Side chain replacements in a nanobody against a bacterial NAD-binding domain protein

The target is a 3-hydroxyisobutyrate dehydrogenase-like NAD-binding domain-containing protein from Halomonadaceae: MTRMTALLDAICTQHLHVGDAGCGHAAALASDYLHAAHLITTAEAVAMAYRAGVTPQACIDAINLGAGRSAVSEVNFPRWVLPGRYDSGISTGQLRRDLRLARSFVTTLNLPEGLMKAVFERCQPPELCPADEDDLHHLCDRWLSRVPAQLRPPRLTETRAPGS

The starting binder is a 124-residue nanobody: QVQLVESGGGLVQAGGSLRLSCAASERASSIYRMGWFRQAPGKEREFVAAIYWRSGYTDYADSVKGRFTISRDNNKNTISLQMNSLKPEDTAVYYCAARLRGSPGEDGFFGYHWGQGTQVTVSS

Computed backbone of the complex, before any changes:
């Protein structure tokens, strides 16, 4: 139980009894799911843009100007992912445990898992990559682990030269 | 700054085998993953294989699956690439690459630390 869970319980207008969890736990699990989903989808979007010639910084800047922004694009990427500083103090194992709880909760409520299953599978390594002890932001590396750094000039330098 | 030193390259006939090695210095932060990329003349550098240090999980490019095996030395910051059933299209400079837990590579977020490369030539 975190302080966030206790605060969410206090603002809940209806008590929902699911296992040992109250309304605050339900809201916390929903928040954990969104946090994981935003990490995975933002990383995927940044990788897509990178392969198309957009730097990760430029992509995040563009995302933060529009409807795709989240705490992940505004905080996690600038602070930990873009600088390569995987030192947030939040482990991949914490995220995986929270997602397992969210999936179990959805099953208990007789709801389909939907997109949550795909998010879970993207966070669940076949052989613990990243490992549970690793910083969760290593999940953002997975789409580009096979990609070397760009070895050619950025497309922006091509626009500086006069065309023939 | 981590230093990566490759060895084991050379000339071999098609169908033959080579074993590459790469030693990482222990002056850097913990290794997150190490692997191999290759670059043929006139082509972009491409992924070959990688191993994640803590878990031992291995990843391979489709073009080398079943023929190449990446492994790490239990006692050292060293990886090896066993290359079997070599083909002329495997001819390239092979670069050792490392991703560290707390240090960006030479090209930032997506970058690796790189070795100097070792030539592999497969004659027909």
């Amino acid at each position: 139980m975190t302080r966030m869970t206790a605060l969410l319980d206090a603002i809940c207008t209806q008590h929902l009894h699911v296992g040992d969890a109250g309304c605050g736990h339900a809201a916390a699990l929903a928040s954990d799911y969104l946090h994981a989903a935003h990490l995975i989808t933002t990383a995927e979007a940044v990788a897509m843009a990178y392969r198309a010639g957009v730097t990760p910084q430029a992509c995040i800047d563009a995302i933060n100007l529009g409807a795709g922004r989240s705490a992940v694009s505004e905080v996690n990427f600038p602070r930990w992912v873009l600088p390569g500083r995987y030192d947030s103090g939040i482990s991949t194992g914490q995220l995986r445990r929270d997602l397992r709880l969210a999936r179990s909760f959805v099953t208990t409520l007789n709801l389909p898992e939907g997109l949550m299953k795909a998010v879970f599978e993207r966070c669940q390594p076949p052989e613990l990559c990243p490992a549970d002890e690793d910083d969760l932001h290593h999940l953002c590396d997975r789409w580009l682990s096979r990609v070397p750094a760009q070895l050619r000039p950025p497309r922006l330098t091509e626009t500086r030269a006069p065309g023939s | 700054q981590v230093q990566l030193v490759e060895s084991g390259g050379g000339l071999v006939q098609a169908g033959g085998s080579l074993r590459l090695s790469c030693a990482a210095s222990e002056r850097a932060s913990s290794i997150y993953r190490m692997g191999w990329f290759r670059q043929a003349p006139g082509k972009e550098r491409e992924f070959v294989a990688a191993i994640y240090w803590r878990s031992g999980y291995t990843d391979y490019a489709d073009s080398v699956k079943g023929r190449f095996t990446i492994s790490r030395d239990n006692n050292k910051n060293t990886i090896s690439l066993q290359m079997n059933s070599l083909k002329p299209e495997d001819t390239a400079v092979y670069y050792c690459a490392a991703r560290l837990r707390g240090s960006p590579g030479e090209d930032g977020f997506f970058g690796y630390h790189w070795g100097q490369g070792t030539q592999v030539t497969v004659s027909s």

The site includes a hydrophobic patch around target P56, V81, L82 and L144, a region rich in acids from E127 to D141, and a loop running through R146 and P148. Numbering is sequential along each chain and follows no antibody scheme.

All structures and binding effects here are computed, and none has been measured. Each step makes one replacement in the incumbent, the best design so far.

Problem. Binder Y32, in CDR1, rests against target P130, D134 and H138. What follows from Y to S at position 32?

Solution. The replacement is predicted to be very harmful, and the binder can no longer be placed reliably. Serine is probably too small to cover the surface the ring occupies.

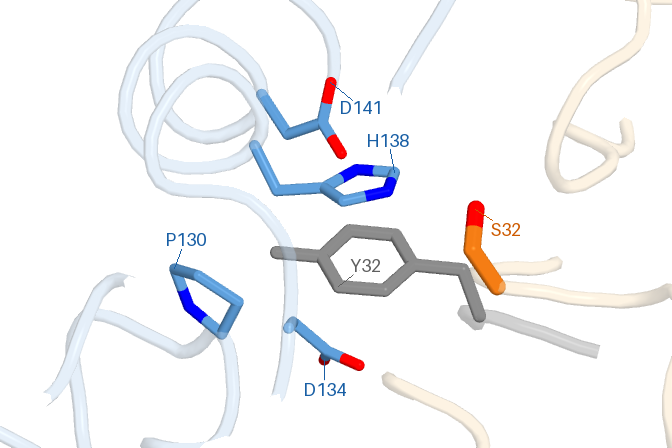
Y to S at position 32, with the old side chain gray, the new one orange, and target P130, D134, H138 and D141 blue. Only one of the repeated predictions is pictured each time, with dashes for its possible hydrogen bonds; the text counts only contacts that most of the models share.

Problem. In CDR2, binder D59 forms a salt bridge with target R146. How does D to S at position 59 fare?

Solution. It is predicted to be harmful and is dropped. Serine hydrogen bonds to R146 in a shifted pose, but a neutral hydroxyl is likely a poorer partner for arginine than a carboxylate.

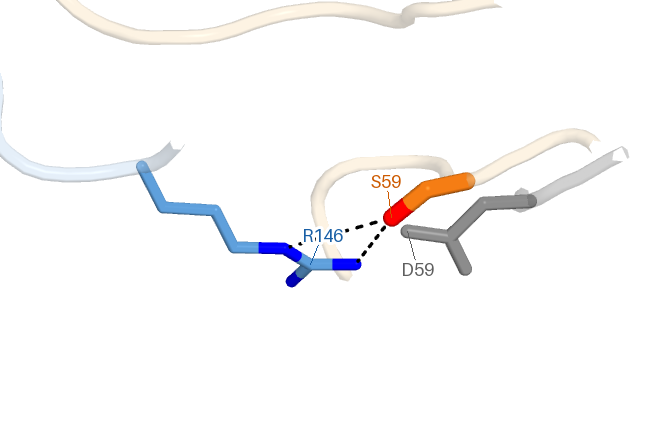
D to S at position 59, beside target R146.

Problem. Binder R99, in CDR3, pairs its charge with target D141. What does R to N at position 99 do?

Solution. A harmful effect is predicted, so the incumbent stays. The binder moves, and asparagine finds no lasting partner. This short polar side chain seems to give up the salt bridge without supplying a contact of its own.

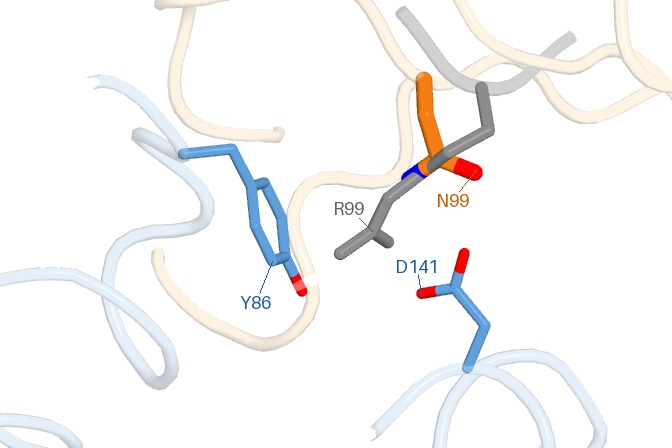
R to N at position 99, with target Y86 and D141.

Problem. Binder Y57, in CDR2, lies against target E127 and C129. What about Y to R at position 57?

Solution. This step is predicted to be severely harmful, leaving no dependable pose. Although arginine could in principle pair with E127, the loop may be better served by a flat aromatic ring.

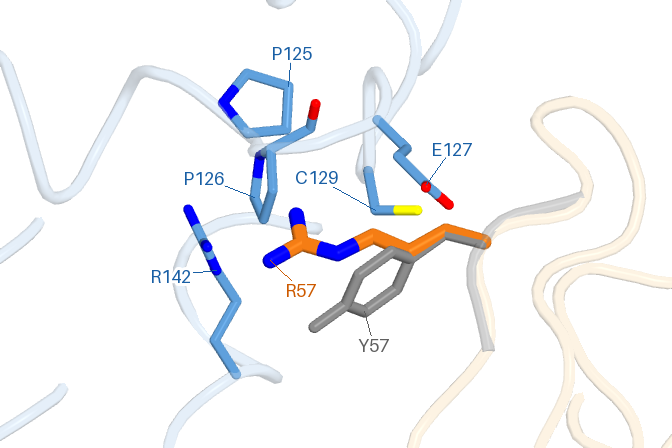
Y to R at position 57, laid onto the earlier pose, with target P125, P126, E127, C129 and R142.

Problem. Binder R33, in CDR1, makes a salt bridge with target D141 and touches S145. What happens with R to K at position 33?

Solution. Lysine is predicted to be harmful. It keeps the bridge and hydrogen bonds to S145, but the pose shifts, and binder framework residue F37 leaves target R146, V147 and P148. Arginine's reach and shape apparently matter as well as its charge.

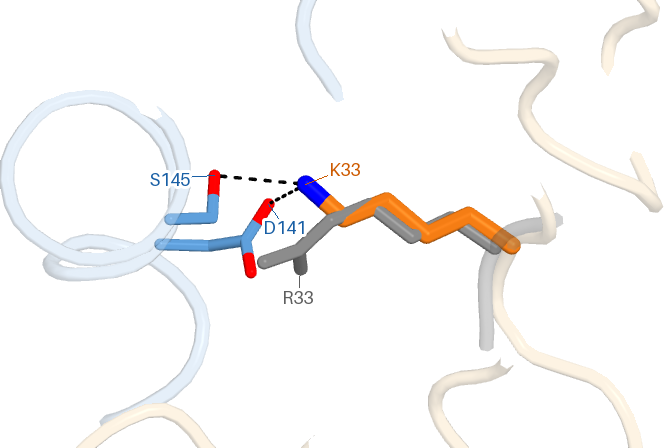
R to K at position 33, with target D141 and S145.

Problem. In CDR3, binder F110 nestles against target Y50, P56 and L144. How does the interface respond to F to Y at position 110?

Solution. The added hydroxyl is predicted to be harmful. In the altered pose, tyrosine only grazes target P83, G84 and L151. The hydrophobic patch probably accommodates a polar group poorly.

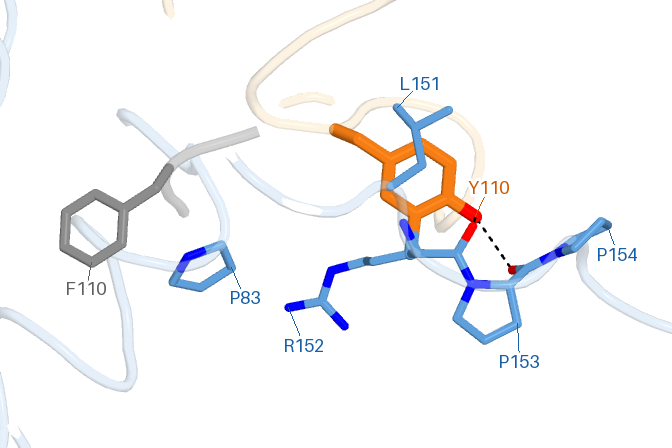
F to Y at position 110, the old binder laid onto the new pose, with target P83, L151, R152, P153 and P154.

Problem. Binder D107, also in CDR3, contacts target A149. What comes of D to F at position 107?

Solution. This one is predicted to be very harmful. The binder repositions, and the ring merely brushes target P83, while binder F109 loses target V81 and binder F110 loses target Y50. Other contacts form, but the bulky group may disturb the loop without finding a pocket.

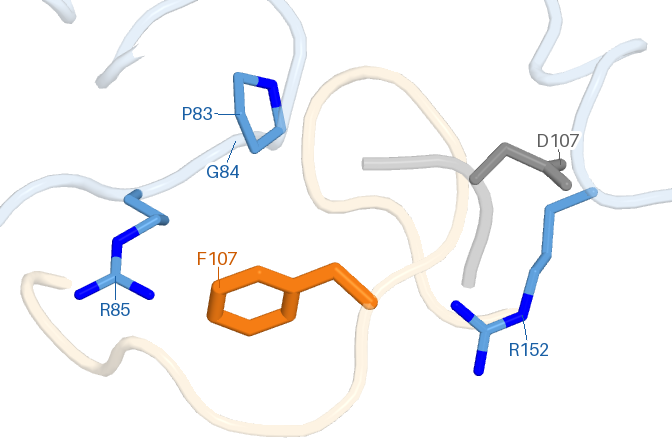
D to F at position 107, the old binder laid onto the new pose, with target P83, G84, R85 and R152.

Problem. Binder S103, in CDR3, makes only glancing contact with target G84. What is the effect of S to G at position 103?

Solution. It is predicted to be harmless but brings no clear gain, so the starting design remains the incumbent. Glycine skims G84 too, suggesting that the serine side chain contributes little in this pose.

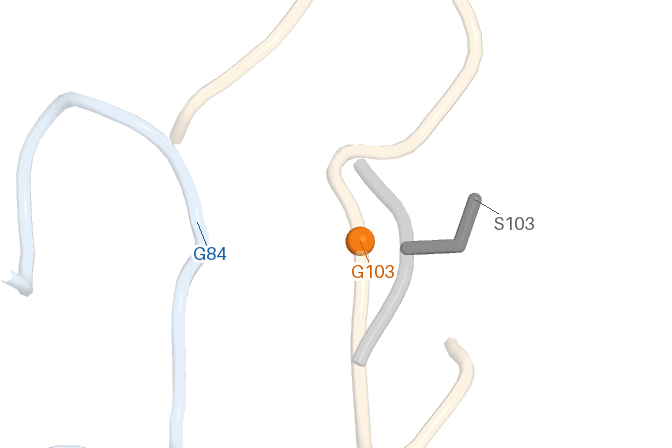
S to G at position 103, beside target G84.

Problem. Return to binder R99 and its salt bridge with target D141. What does R to V at position 99 do?

Solution. Valine is predicted to be helpful, and this design becomes the incumbent. V99 sits against target Y86. As the pose adjusts, binder Y32 hydrogen bonds to D141 and leaves target P130 and D134, while binder Y52 and Y57 reach target L128. Asparagine also removes the bridge yet fares poorly, so the benefit plausibly comes from compact nonpolar packing.

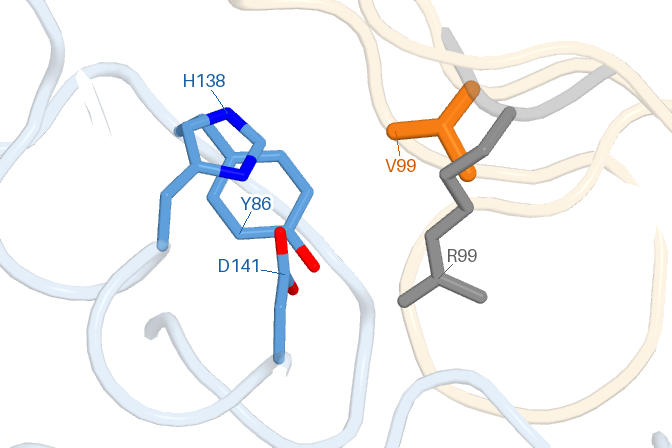
R to V at position 99, with target Y86, H138 and D141.

Problem. Binder F110 now contacts target P56, V81, L82, L144 and V147, and its backbone hydrogen bonds to L82 and Y86. What follows from F to E at position 110?

Solution. A severely harmful result is predicted. The binder shifts, leaving glutamate in faint contact with target G84. Burying a charge among nonpolar side chains is costly, which probably drives it from the patch.

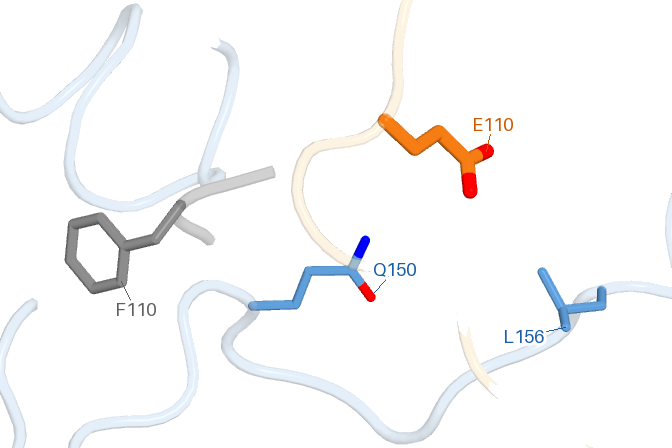
F to E at position 110, the old binder laid onto the new pose, with target Q150 and L156.

Problem. Binder Y52, in CDR2, leans on target L128 and hydrogen bonds to S145. How does Y to R at position 52 fare?

Solution. The step is predicted to be very harmful, and no trustworthy arrangement emerges. Arginine can donate hydrogen bonds, but it may not reproduce the ring's fit against leucine.

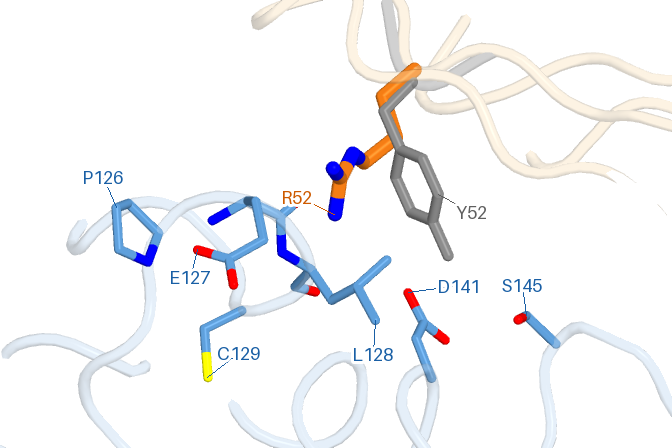
Y to R at position 52, laid onto the earlier pose, with target P126, E127, L128, C129, D141 and S145.

Problem. Binder R33 still pairs with target D141 and touches S145. What about R to A at position 33?

Solution. Alanine is predicted to be very harmful, and the binder's placement becomes uncertain. The likely cause is loss of the remaining salt bridge to D141, which a methyl group cannot replace.

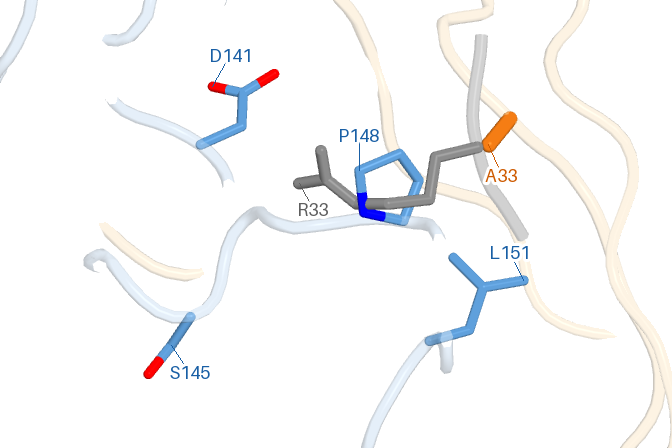
R to A at position 33, with target D141, S145, P148 and L151.

Problem. Binder G108, in CDR3, lightly brushes target L82 and R152. What happens with G to D at position 108?

Solution. The replacement is predicted to be harmful and is set aside. Aspartate makes no persistent contact, even with R152. Binder R54 loses its bridge to target D134, and binder F109 leaves target P56. The loop may need glycine's flexibility, though the contacts do not settle this.

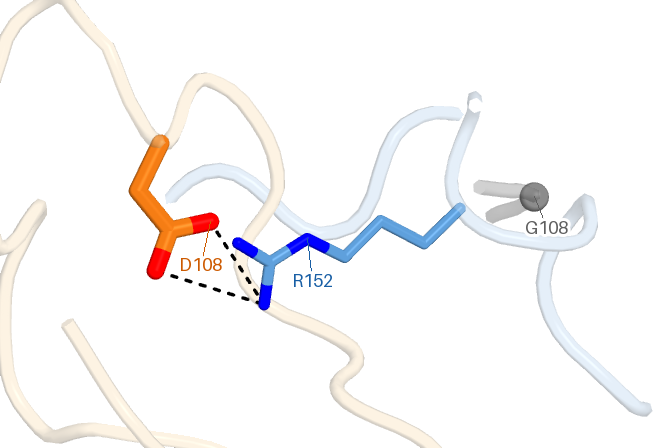
G to D at position 108, the old binder laid onto the new pose, with target R152.

Problem. Binder F109, in CDR3, lies against target P56, Q57 and L82. What comes of F to M at position 109?

Solution. Predicted to be helpful, methionine joins V99 in the incumbent. It contacts target L82 and A149 in a shifted pose, where binder S103 hydrogen bonds to target R85 and touches D87. A flexible hydrophobic chain may let CDR3 settle better than a rigid ring does.

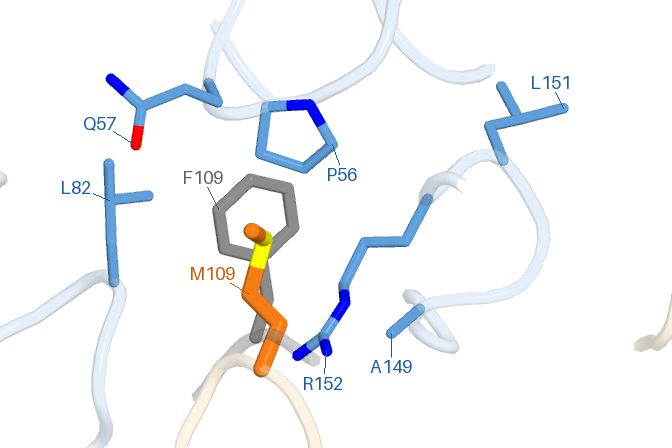
F to M at position 109, with target P56, Q57, L82, A149, L151 and R152.

Problem. Binder Y32 now rests on target H138. What is the effect of Y to K at position 32?

Solution. Lysine is predicted to be severely harmful, with no reliable pose, so the incumbent stands. Together with the serine result, this suggests that the spot favors an aromatic ring, despite the acids nearby.

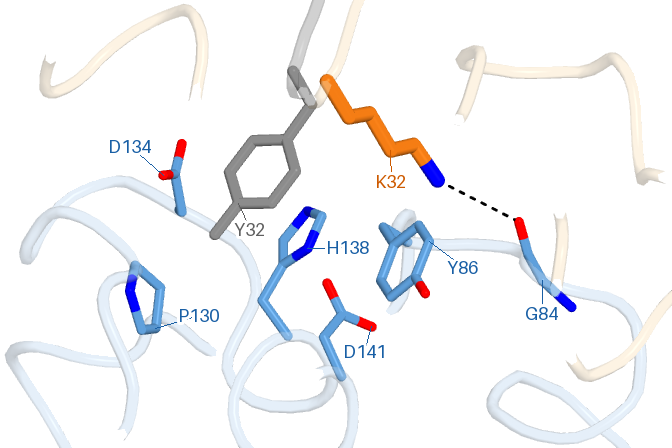
Y to K at position 32, with target G84, Y86, P130, D134, H138 and D141.

The best design carries R to V at position 99 and F to M at position 109. It is predicted to improve on the start, with moderate confidence in its modelled interface.

Its sequence is: QVQLVESGGGLVQAGGSLRLSCAASERASSIYRMGWFRQAPGKEREFVAAIYWRSGYTDYADSVKGRFTISRDNNKNTISLQMNSLKPEDTAVYYCAAVLRGSPGEDGMFGYHWGQGTQVTVSS

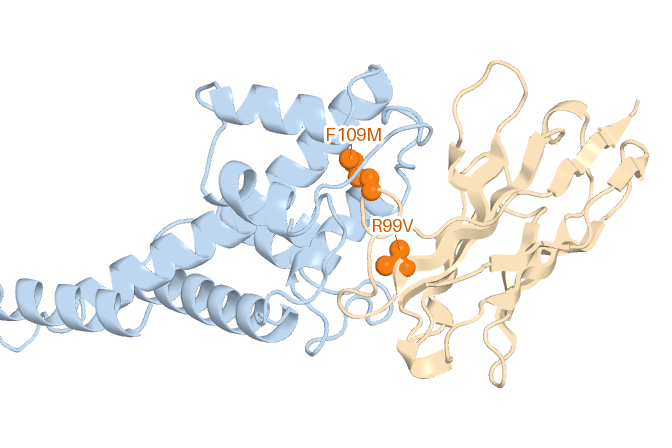
The final complex, with the target pale blue, the binder pale orange, and the replaced side chains V99 and M109 as orange spheres.

What, then, does this target want? In the binder's CDR3, the predictions favor nonpolar side chains: compact valine at 99 against target Y86, flexible methionine at 109 against L82 and A149, and phenylalanine at 110 in the hydrophobic patch. They also favor two charge pairs, binder R33 with target D141 and binder D59 with target R146. Binder tyrosines 32, 52 and 57 outperform every alternative tried, although Y52 has no clear contact in the final model.

The predictions argue against polar or charged groups at binder position 110, a bulky ring at 107, aspartate at 108, and trading those tyrosines for positive charges simply because the target has acids nearby.